# Minibinder mutations against a bacterial DUF1330 domain-containing protein

The target was a bacterial DUF1330 domain-containing protein.

Target sequence: MSAYCVFDLLNVTDPEKMEQYRAGVFDNVARHGGKYLTVGGNPAVAEGHWQPNFLVVIEFPSLQQAHDWYDSDDYADLKALSLSGSESNAVFVEGF

Starting binder sequence: SRRFRTMEKQAKQIIKDIDEEFGDKKVVSELQKKVKAAKTEDEMLPASYVATHAKIYMRQARNQ

Here is the predicted structure of the unmutated complex.
Amino acid sequence: MSAYCVFDLLNVTDPEKMEQYRAGVFDNVARHGGKYLTVGGNPAVAEGHWQPNFLVVIEFPSLQQAHDWYDSDDYADLKALSLSGSESNAVFVEGF
Amino acid sequence: SRRFRTMEKQAKQIIKDIDEEFGDKKVVSELQKKVKAAKTEDEMLPASYVATHAKIYMRQARNQ
Repeated sequence: MSAYCVFDLLNVTDPEKMEQYRAGVFDNVARHGGKYLTVGGNPAVAEGHWQPNFLVVIEFPSLQQAHDWYDSDDYADLKALSLSGSESNAVFVEGF
Repeated sequence: SRRFRTMEKQAKQIIKDIDEEFGDKKVVSELQKKVKAAKTEDEMLPASYVATHAKIYMRQARNQ
């Protein structure tokens, strides 16, 4: 069953760190079997109070592989750059 | 491919939004160069992401 990592990017607080993040994250995600489905996506709010600015969606072959990627030593330095250089909300959801 | 063309259209729309909202011709020119140079999905994806981060950063800076 596929899984989807959904990132709601709220703020970029350190553009230099995010430049370093972008330099490595695409190859990193691909090595772990991930596929970007959208970056930014130009969200159109249909209802509710949530007002996302930009959504990033990454598909993984399974929820386990998504968690293994996110928690991997291979991703750890990139994760640190993202957590210190931006603000986001993230959720991992299982598909069918 | 359809994915590549969709990525390209979305990146161009983000850059157009930056130009209309902020008018920063230097940022717009640099982003347009990245999108124009990208020939594959692997090149277009980073270009789109740079544009996304730039837009969010510029909105934050304006609100301060």

Every structure and binding outcome described here was predicted computationally, not measured.

## p.Arg3Met and p.Tyr49Trp

In the starting design, the first baseline, binder Arg3 on helix 1 lay against target Lys35 and hydrogen-bonded to the Tyr36 backbone. Binder Tyr49 on helix 3 touched target Tyr21, Arg22, Phe26, Val39 and Val56. The double mutant was flagged for a possible affinity loss. It could not be placed reliably on the target, so contacts offered no explanation, and neither mutation could be blamed alone.

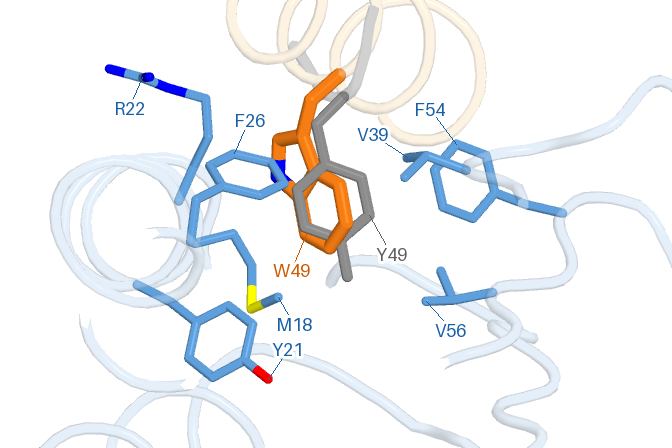
Binder p.Tyr49Trp near target Tyr21, Arg22, Phe26 and Val39, with the old side chain gray, the new one orange and target residues blue. Here and below, any dashes link polar atoms that lie close in one sampled model; the text follows the consensus of the predictions, so the two can differ.

## p.His53Leu

Binder His53 on helix 3 contacted target Val12 and Met18 and hydrogen-bonded to Arg22. With leucine there, the binder was predicted to bind about as before. Leu53 leaned on target Phe54 instead, while binder Gln60 gained a hydrogen bond to the target Val12 backbone. Gains and losses may have cancelled, and the baseline stayed.

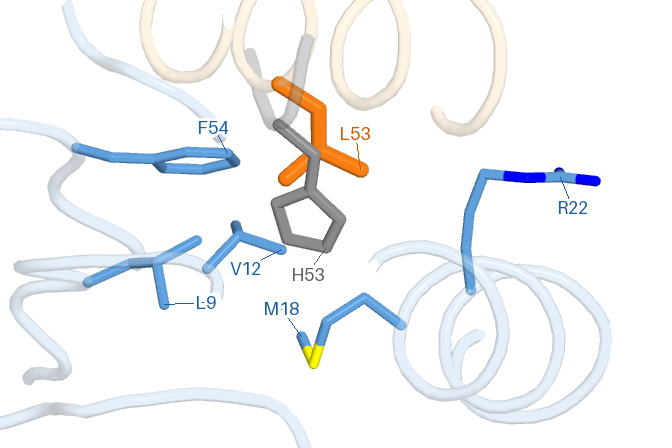
Binder p.His53Leu with target Val12, Met18, Arg22 and Phe54.

## p.Pro46Tyr

Binder Pro46 on helix 3 rested on target Phe26. Introducing p.Pro46Tyr left predicted affinity essentially unchanged. Tyrosine reached target Arg22 as well as Phe26, but the extra contact apparently added little, so proline stayed.

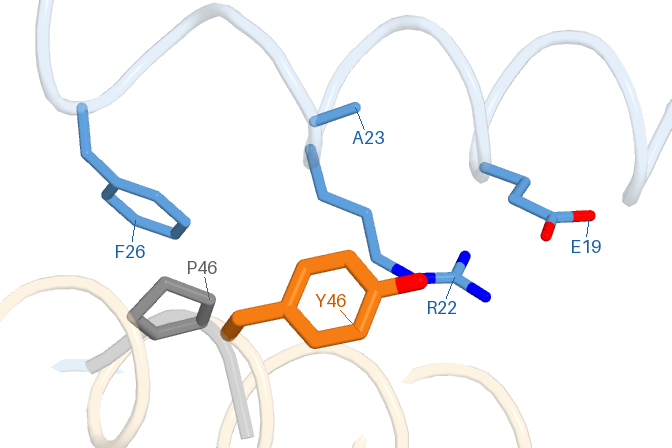
Binder p.Pro46Tyr beside target Arg22 and Phe26.

## p.Tyr49Ile and p.Arg59Glu

Binder Tyr49 sat against the target patch around Phe26, while binder Arg59, further along helix 3, only grazed target Asn53. This mutant was expected to bind less tightly than the baseline. Its binding mode was uncertain. Losing the aromatic ring was a plausible cause, but could not be separated from the charge reversal.

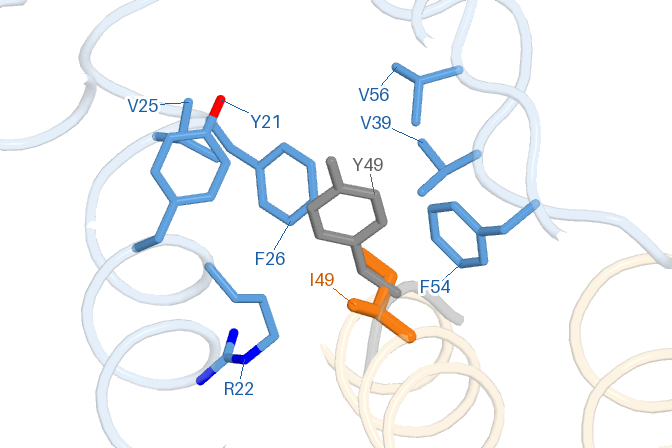
Binder p.Tyr49Ile near target Tyr21, Arg22, Phe26 and Val39.

## p.Arg3Phe

Binder Arg3 hydrogen-bonded to the target Tyr36 backbone, but also put a positive charge beside target Lys35. The p.Arg3Phe mutation was flagged as possibly neutral for affinity and was not kept. The modelled complex was unreliable, making this weak evidence that arginine was dispensable.

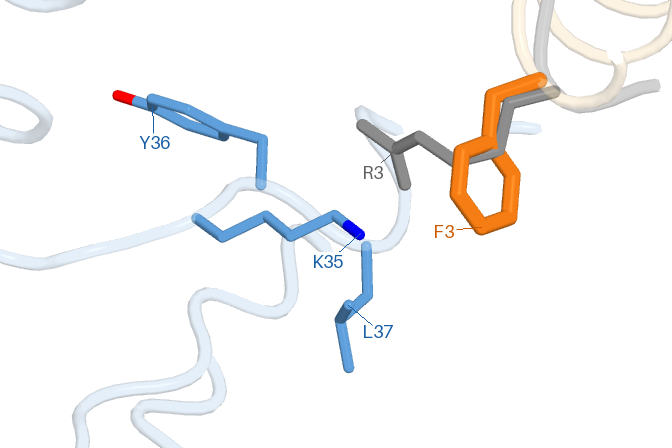
Binder p.Arg3Phe with target Lys35, Tyr36 and Leu37.

## p.Ile56Phe

Binder Ile56 on helix 3 touched the target's strand residues Leu9, Asn11, Val12 and Phe54. Once phenylalanine replaced it, the binder was predicted to bind far more tightly, and this became the baseline.

Phe56 kept those partners and added target Leu10 and Asn53. Binder Gln60 also settled against target Val12 and hydrogen-bonded to its backbone. The broad, flat ring probably covered the strand surface better than branched isoleucine, outweighing the packing lost elsewhere.

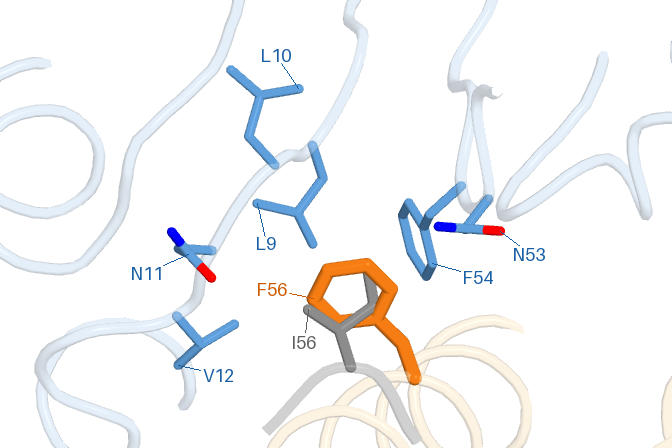
Binder p.Ile56Phe among target Leu9, Leu10, Asn11, Val12, Asn53 and Phe54.

## p.Tyr57Gln

Binder Tyr57 on helix 3 lay across target Val12 and Pro15. Introducing p.Tyr57Gln decreased predicted affinity. Glutamine kept only Val12, and neighbouring binder Phe56 lost touch with target Leu10. Aromatic rings stack well against proline, and a flexible amide was probably a poor substitute.

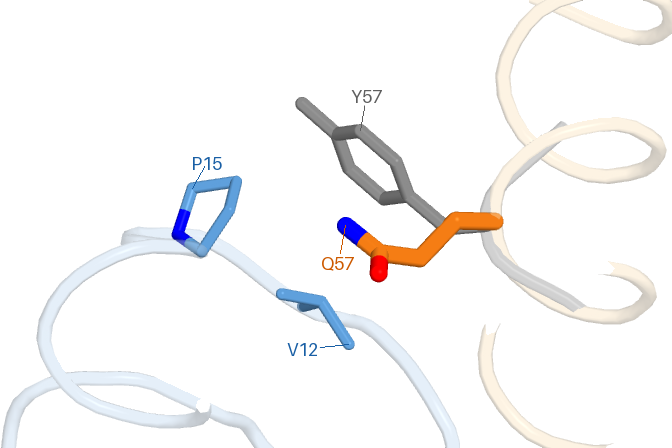
Binder p.Tyr57Gln beside target Val12 and Pro15.

## p.Arg3Asp

Binder Arg3 still sat next to the like-charged target Lys35 and bonded to the Tyr36 backbone. The aspartate mutant was expected to bind less tightly than the baseline. Asp3 did form a salt bridge with Lys35, but gave up arginine's packing and hydrogen bond. That may have been a poor trade, although the apparent tolerance of phenylalanine left the cause unsettled.

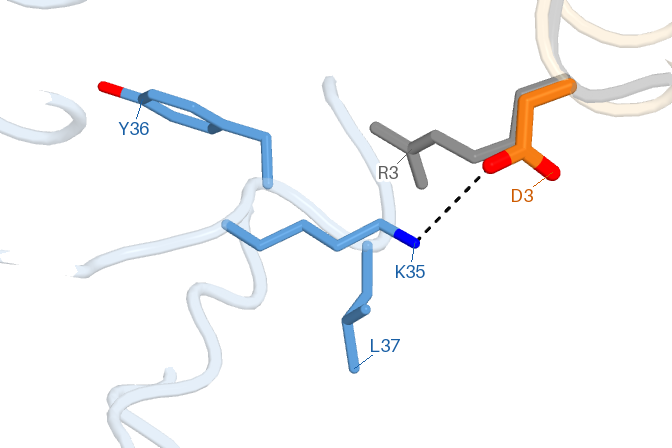
Binder p.Arg3Asp with target Lys35, Tyr36 and Leu37.

## p.Pro46Leu and p.Tyr57Phe

Binder Pro46 touched target Phe26, and binder Tyr57 touched target Val12 and Pro15. Together, the mutations were flagged for a possible large affinity loss. No trustworthy arrangement of the complex emerged to explain it, and neither the proline replacement nor the missing tyrosine hydroxyl could be singled out.

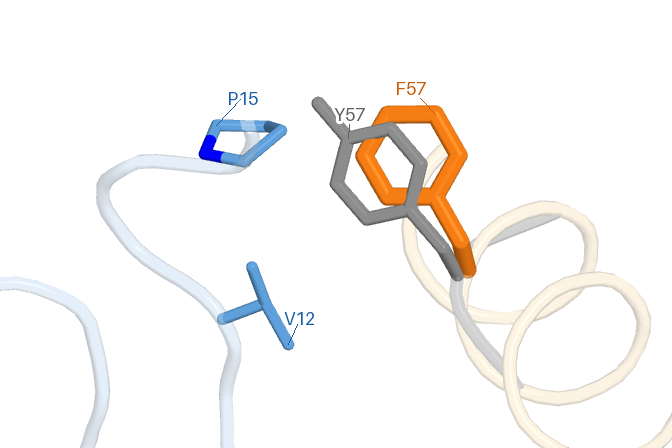
Binder p.Tyr57Phe near target Val12 and Pro15.

## p.Tyr57Leu and p.Gln60Asn

Binder Tyr57 covered target Val12 and Pro15. A helical turn away, binder Gln60 contacted target Asn11 and Val12, hydrogen-bonding to the latter's backbone. With both mutations, the binder was predicted to bind far more loosely. Leu57 missed Pro15, and Asn60 merely brushed target Leu10 and Asn11. Both side chains probably fell short of their former partners, though their shares of the loss were unknown.

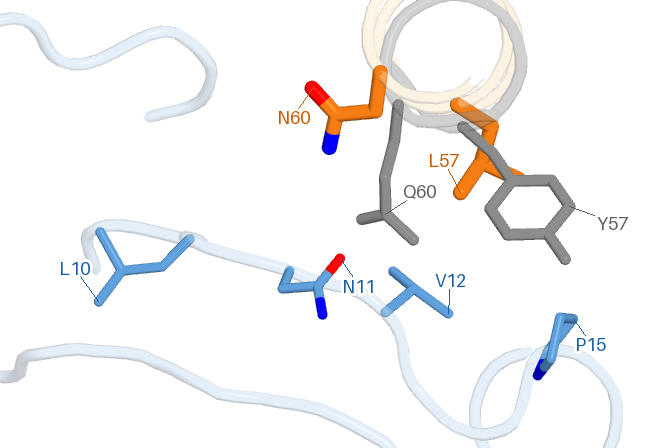
Binder p.Tyr57Leu and p.Gln60Asn with target Leu10, Asn11, Val12 and Pro15.

## p.Leu45Phe

Binder Leu45 on helix 3 nestled among target Phe26, Tyr36 and Val39. Introducing p.Leu45Phe lowered computed affinity. The binder docked differently, with Phe45 against target Leu9, Val12, Met18 and Glu19. The ring may not have fitted the space that leucine occupied.

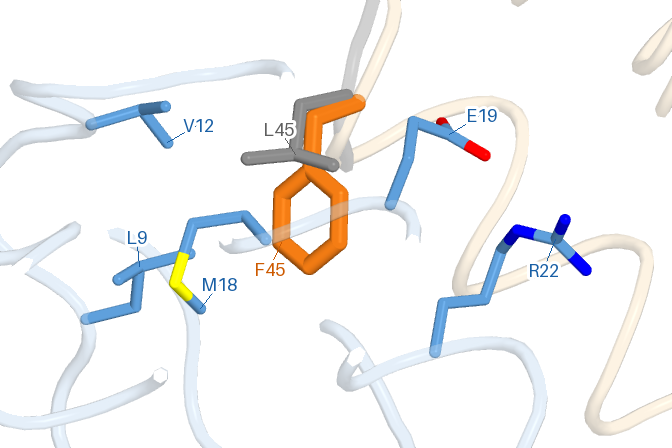
Binder p.Leu45Phe near target Leu9, Val12, Met18 and Glu19, with the old binder overlaid on the new pose.

## p.Val50Asp

Binder Val50 on helix 3 made only glancing contact with target Arg22. The p.Val50Asp mutant was expected to bind far more tightly than the baseline, and replaced it.

Asp50 formed a salt bridge with Arg22. A negative charge probably suited this arginine much better than a small hydrophobic group did. The gain came even though Arg22 lost its hydrogen bond to binder His53 and now lay near the positive Lys34 on binder helix 2.

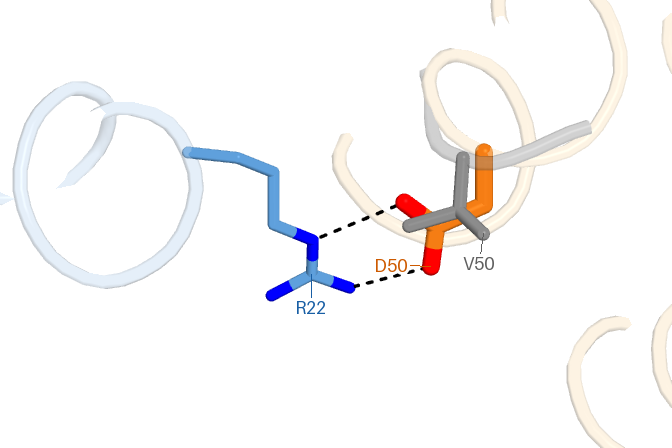
Binder p.Val50Asp beside target Arg22.

## p.Ser48Leu and p.Thr52Glu

On binder helix 3, Ser48 scarcely reached target Val39, and Thr52 lay against target Gly40 and Phe54. The pair was flagged for a possible affinity gain, and both mutations entered the baseline.

Leu48 packed against Val39, Glu52 kept threonine's partners, and binder His53 shifted from target Phe54 to Val12 and Met18. Better hydrophobic cover of Val39 was a plausible reason, but this mutant alone could not assign credit.

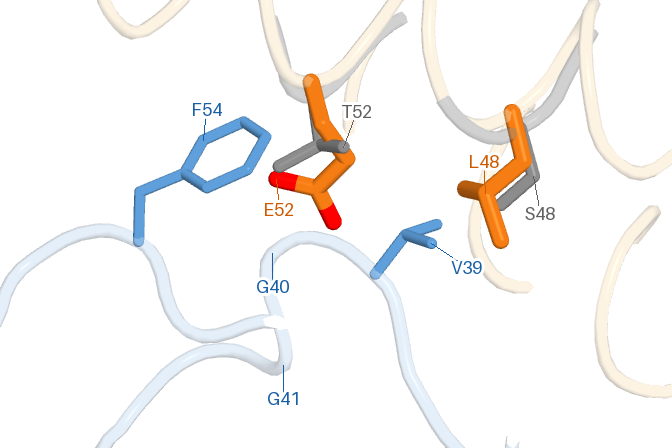
Binder p.Ser48Leu and p.Thr52Glu with target Val39, Gly40, Gly41 and Phe54.

## p.His53Leu on the updated baseline

Binder His53 now rested on target Val12 and Met18. With leucine substituted, the binder was predicted to bind more loosely. Leu53 again turned to target Phe54, and binder Phe56 lost target Leu10 and Asn53. Those contacts had been absent when the same mutation looked neutral alongside Ile56, which may explain why it cost more here.

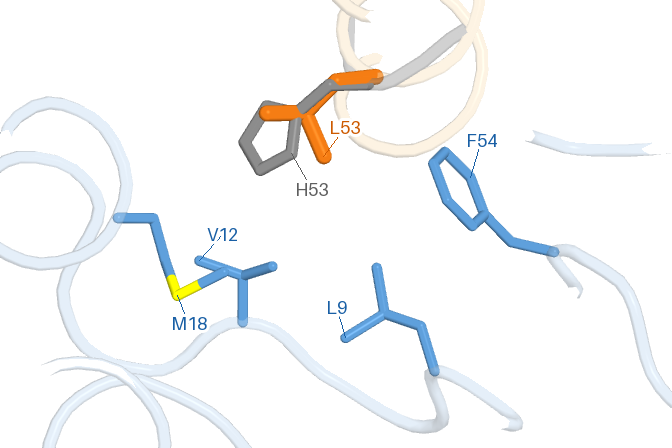
Binder p.His53Leu among target Leu9, Val12, Met18 and Phe54.

## p.Pro46Ile

Binder Pro46 still contacted target Phe26. Introducing p.Pro46Ile left modelled affinity about the same, and it was not kept. Isoleucine touched Phe26 too. As with tyrosine earlier, this suggested that quite different side chains could supply that contact.

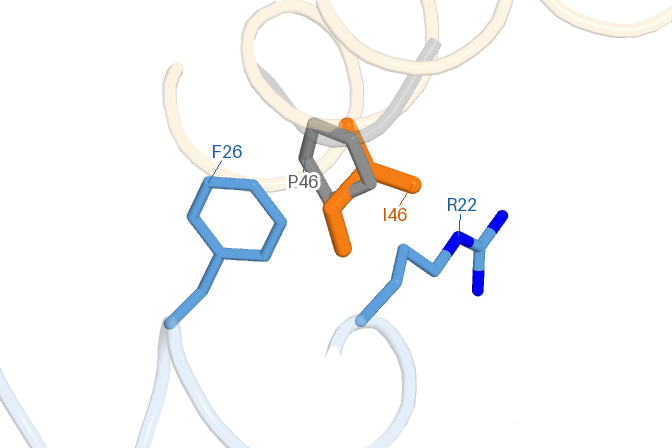
Binder p.Pro46Ile near target Arg22 and Phe26.

## p.Glu52Leu

Binder Glu52 lay against Gly40 in a target loop and Phe54 in a target strand. The leucine mutant was expected to bind far less tightly than the baseline. Leu52 added target Val39, but binder Leu48 lost that same residue, and binder His53 lost target Met18. Leucine may have competed with its neighbour, or suited the polar backbone of the loop poorly.

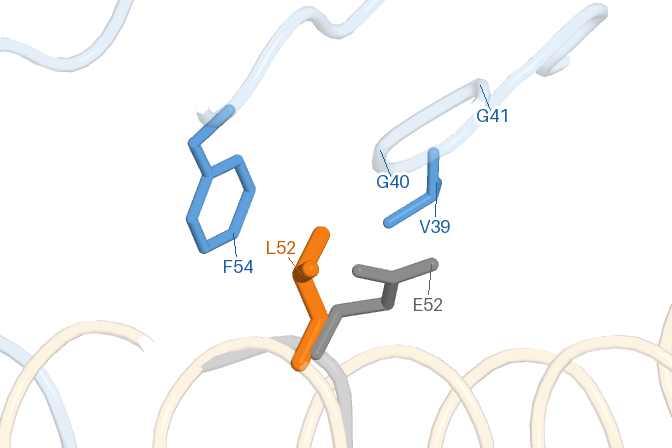
Binder p.Glu52Leu with target Val39, Gly40, Gly41 and Phe54.

## p.Asp50Glu

Binder Asp50 held the salt bridge to target Arg22. The p.Asp50Glu mutation was flagged as possibly making no difference to affinity, so aspartate stayed. Glu50 only skimmed Arg22, while binder His53 regained its hydrogen bond to that residue. Either this compensated, or nearby negative charge mattered more than an exact salt bridge.

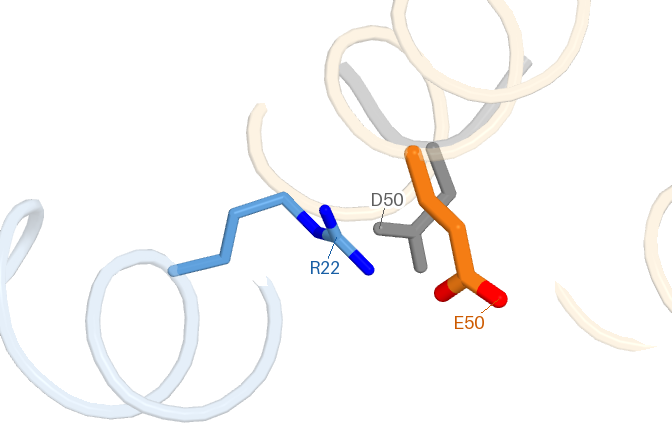
Binder p.Asp50Glu beside target Arg22.

## p.Arg3Asp and p.Leu48Tyr

Binder Arg3 engaged target Lys35 and Tyr36, and binder Leu48 covered target Val39. Once both were replaced, the binder was predicted to bind more loosely. Asp3 hardly reached Lys35. Tyr48 kept Val39 and hydrogen-bonded to its backbone, but binder Leu45 lost contact with it. Since p.Arg3Asp had already been unfavourable alone, tyrosine was not necessarily at fault.

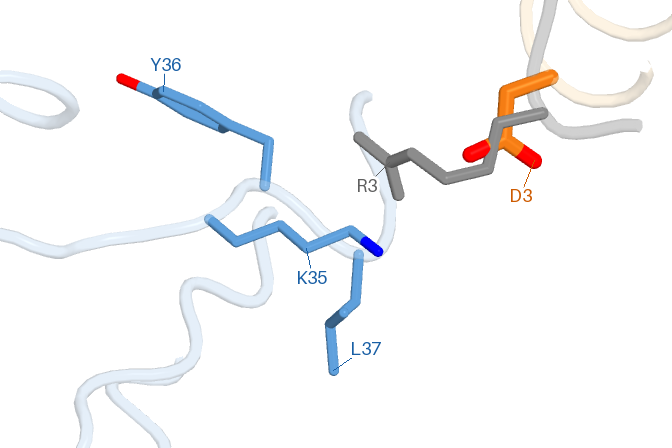
Binder p.Arg3Asp near target Lys35, Tyr36 and Leu37.

## p.Glu52Thr

Binder Glu52 contacted target Gly40 and Phe54. Restoring threonine left predicted affinity roughly unchanged, and the baseline kept glutamate. Thr52 held both partners and added target Val39, although binder His53 lost target Val12 and Met18. Because Leu48 remained, this reversion suggested that p.Ser48Leu had supplied most of the earlier pair's gain.

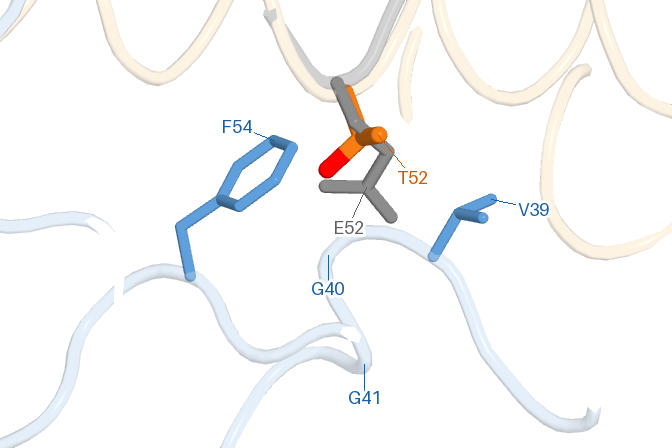
Binder p.Glu52Thr with target Val39, Gly40, Gly41 and Phe54.

## The design with p.Ser48Leu, p.Val50Asp, p.Thr52Glu and p.Ile56Phe

The best design overall carried these four mutations. It was predicted to bind far more tightly than the start, and its interface was modelled with confidence.

Final binder sequence: SRRFRTMEKQAKQIIKDIDEEFGDKKVVSELQKKVKAAKTEDEMLPALYDAEHAKFYMRQARNQ

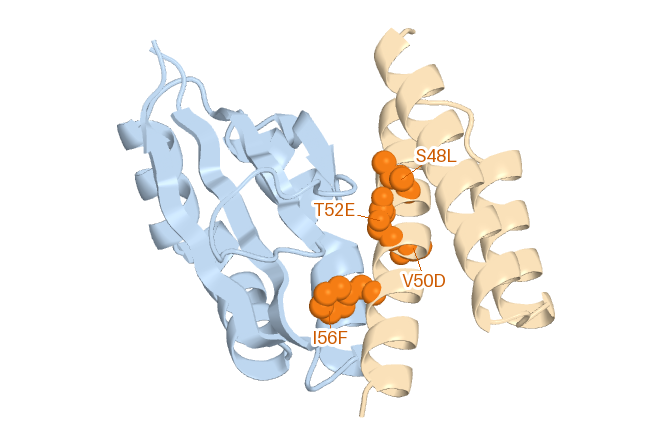
The whole final complex, with the target pale blue, the binder pale orange and side chains that differ from the start as orange spheres.

## What the predictions favoured against this target

Binder helix 3 carried most of the interface. The clearest predicted preferences were for phenylalanine at position 56, spread over the target strands around Leu9, Val12 and Phe54, and an acidic residue at position 50, facing target Arg22. Leucine at binder position 48 appeared to add a smaller benefit by covering target Val39.

Around these, the predictions favoured keeping binder Leu45 against target Phe26, Tyr36 and Val39, binder Tyr57 against target Pro15, and histidine at position 53 in the later baseline. Binder Tyr49 and Gln60 also looked worth keeping, for aromatic packing and a backbone hydrogen bond respectively, though they were changed only in double mutants. Binder position 46 accepted proline, tyrosine or isoleucine, and position 52 accepted the polar glutamate or threonine.

The predictions argued against giving the binder phenylalanine at 45, leucine at 52, glutamine at 57 or aspartate at 3. An added hydrophobic contact or salt bridge did not ensure better predicted binding, so each was best judged together with the contacts it displaced.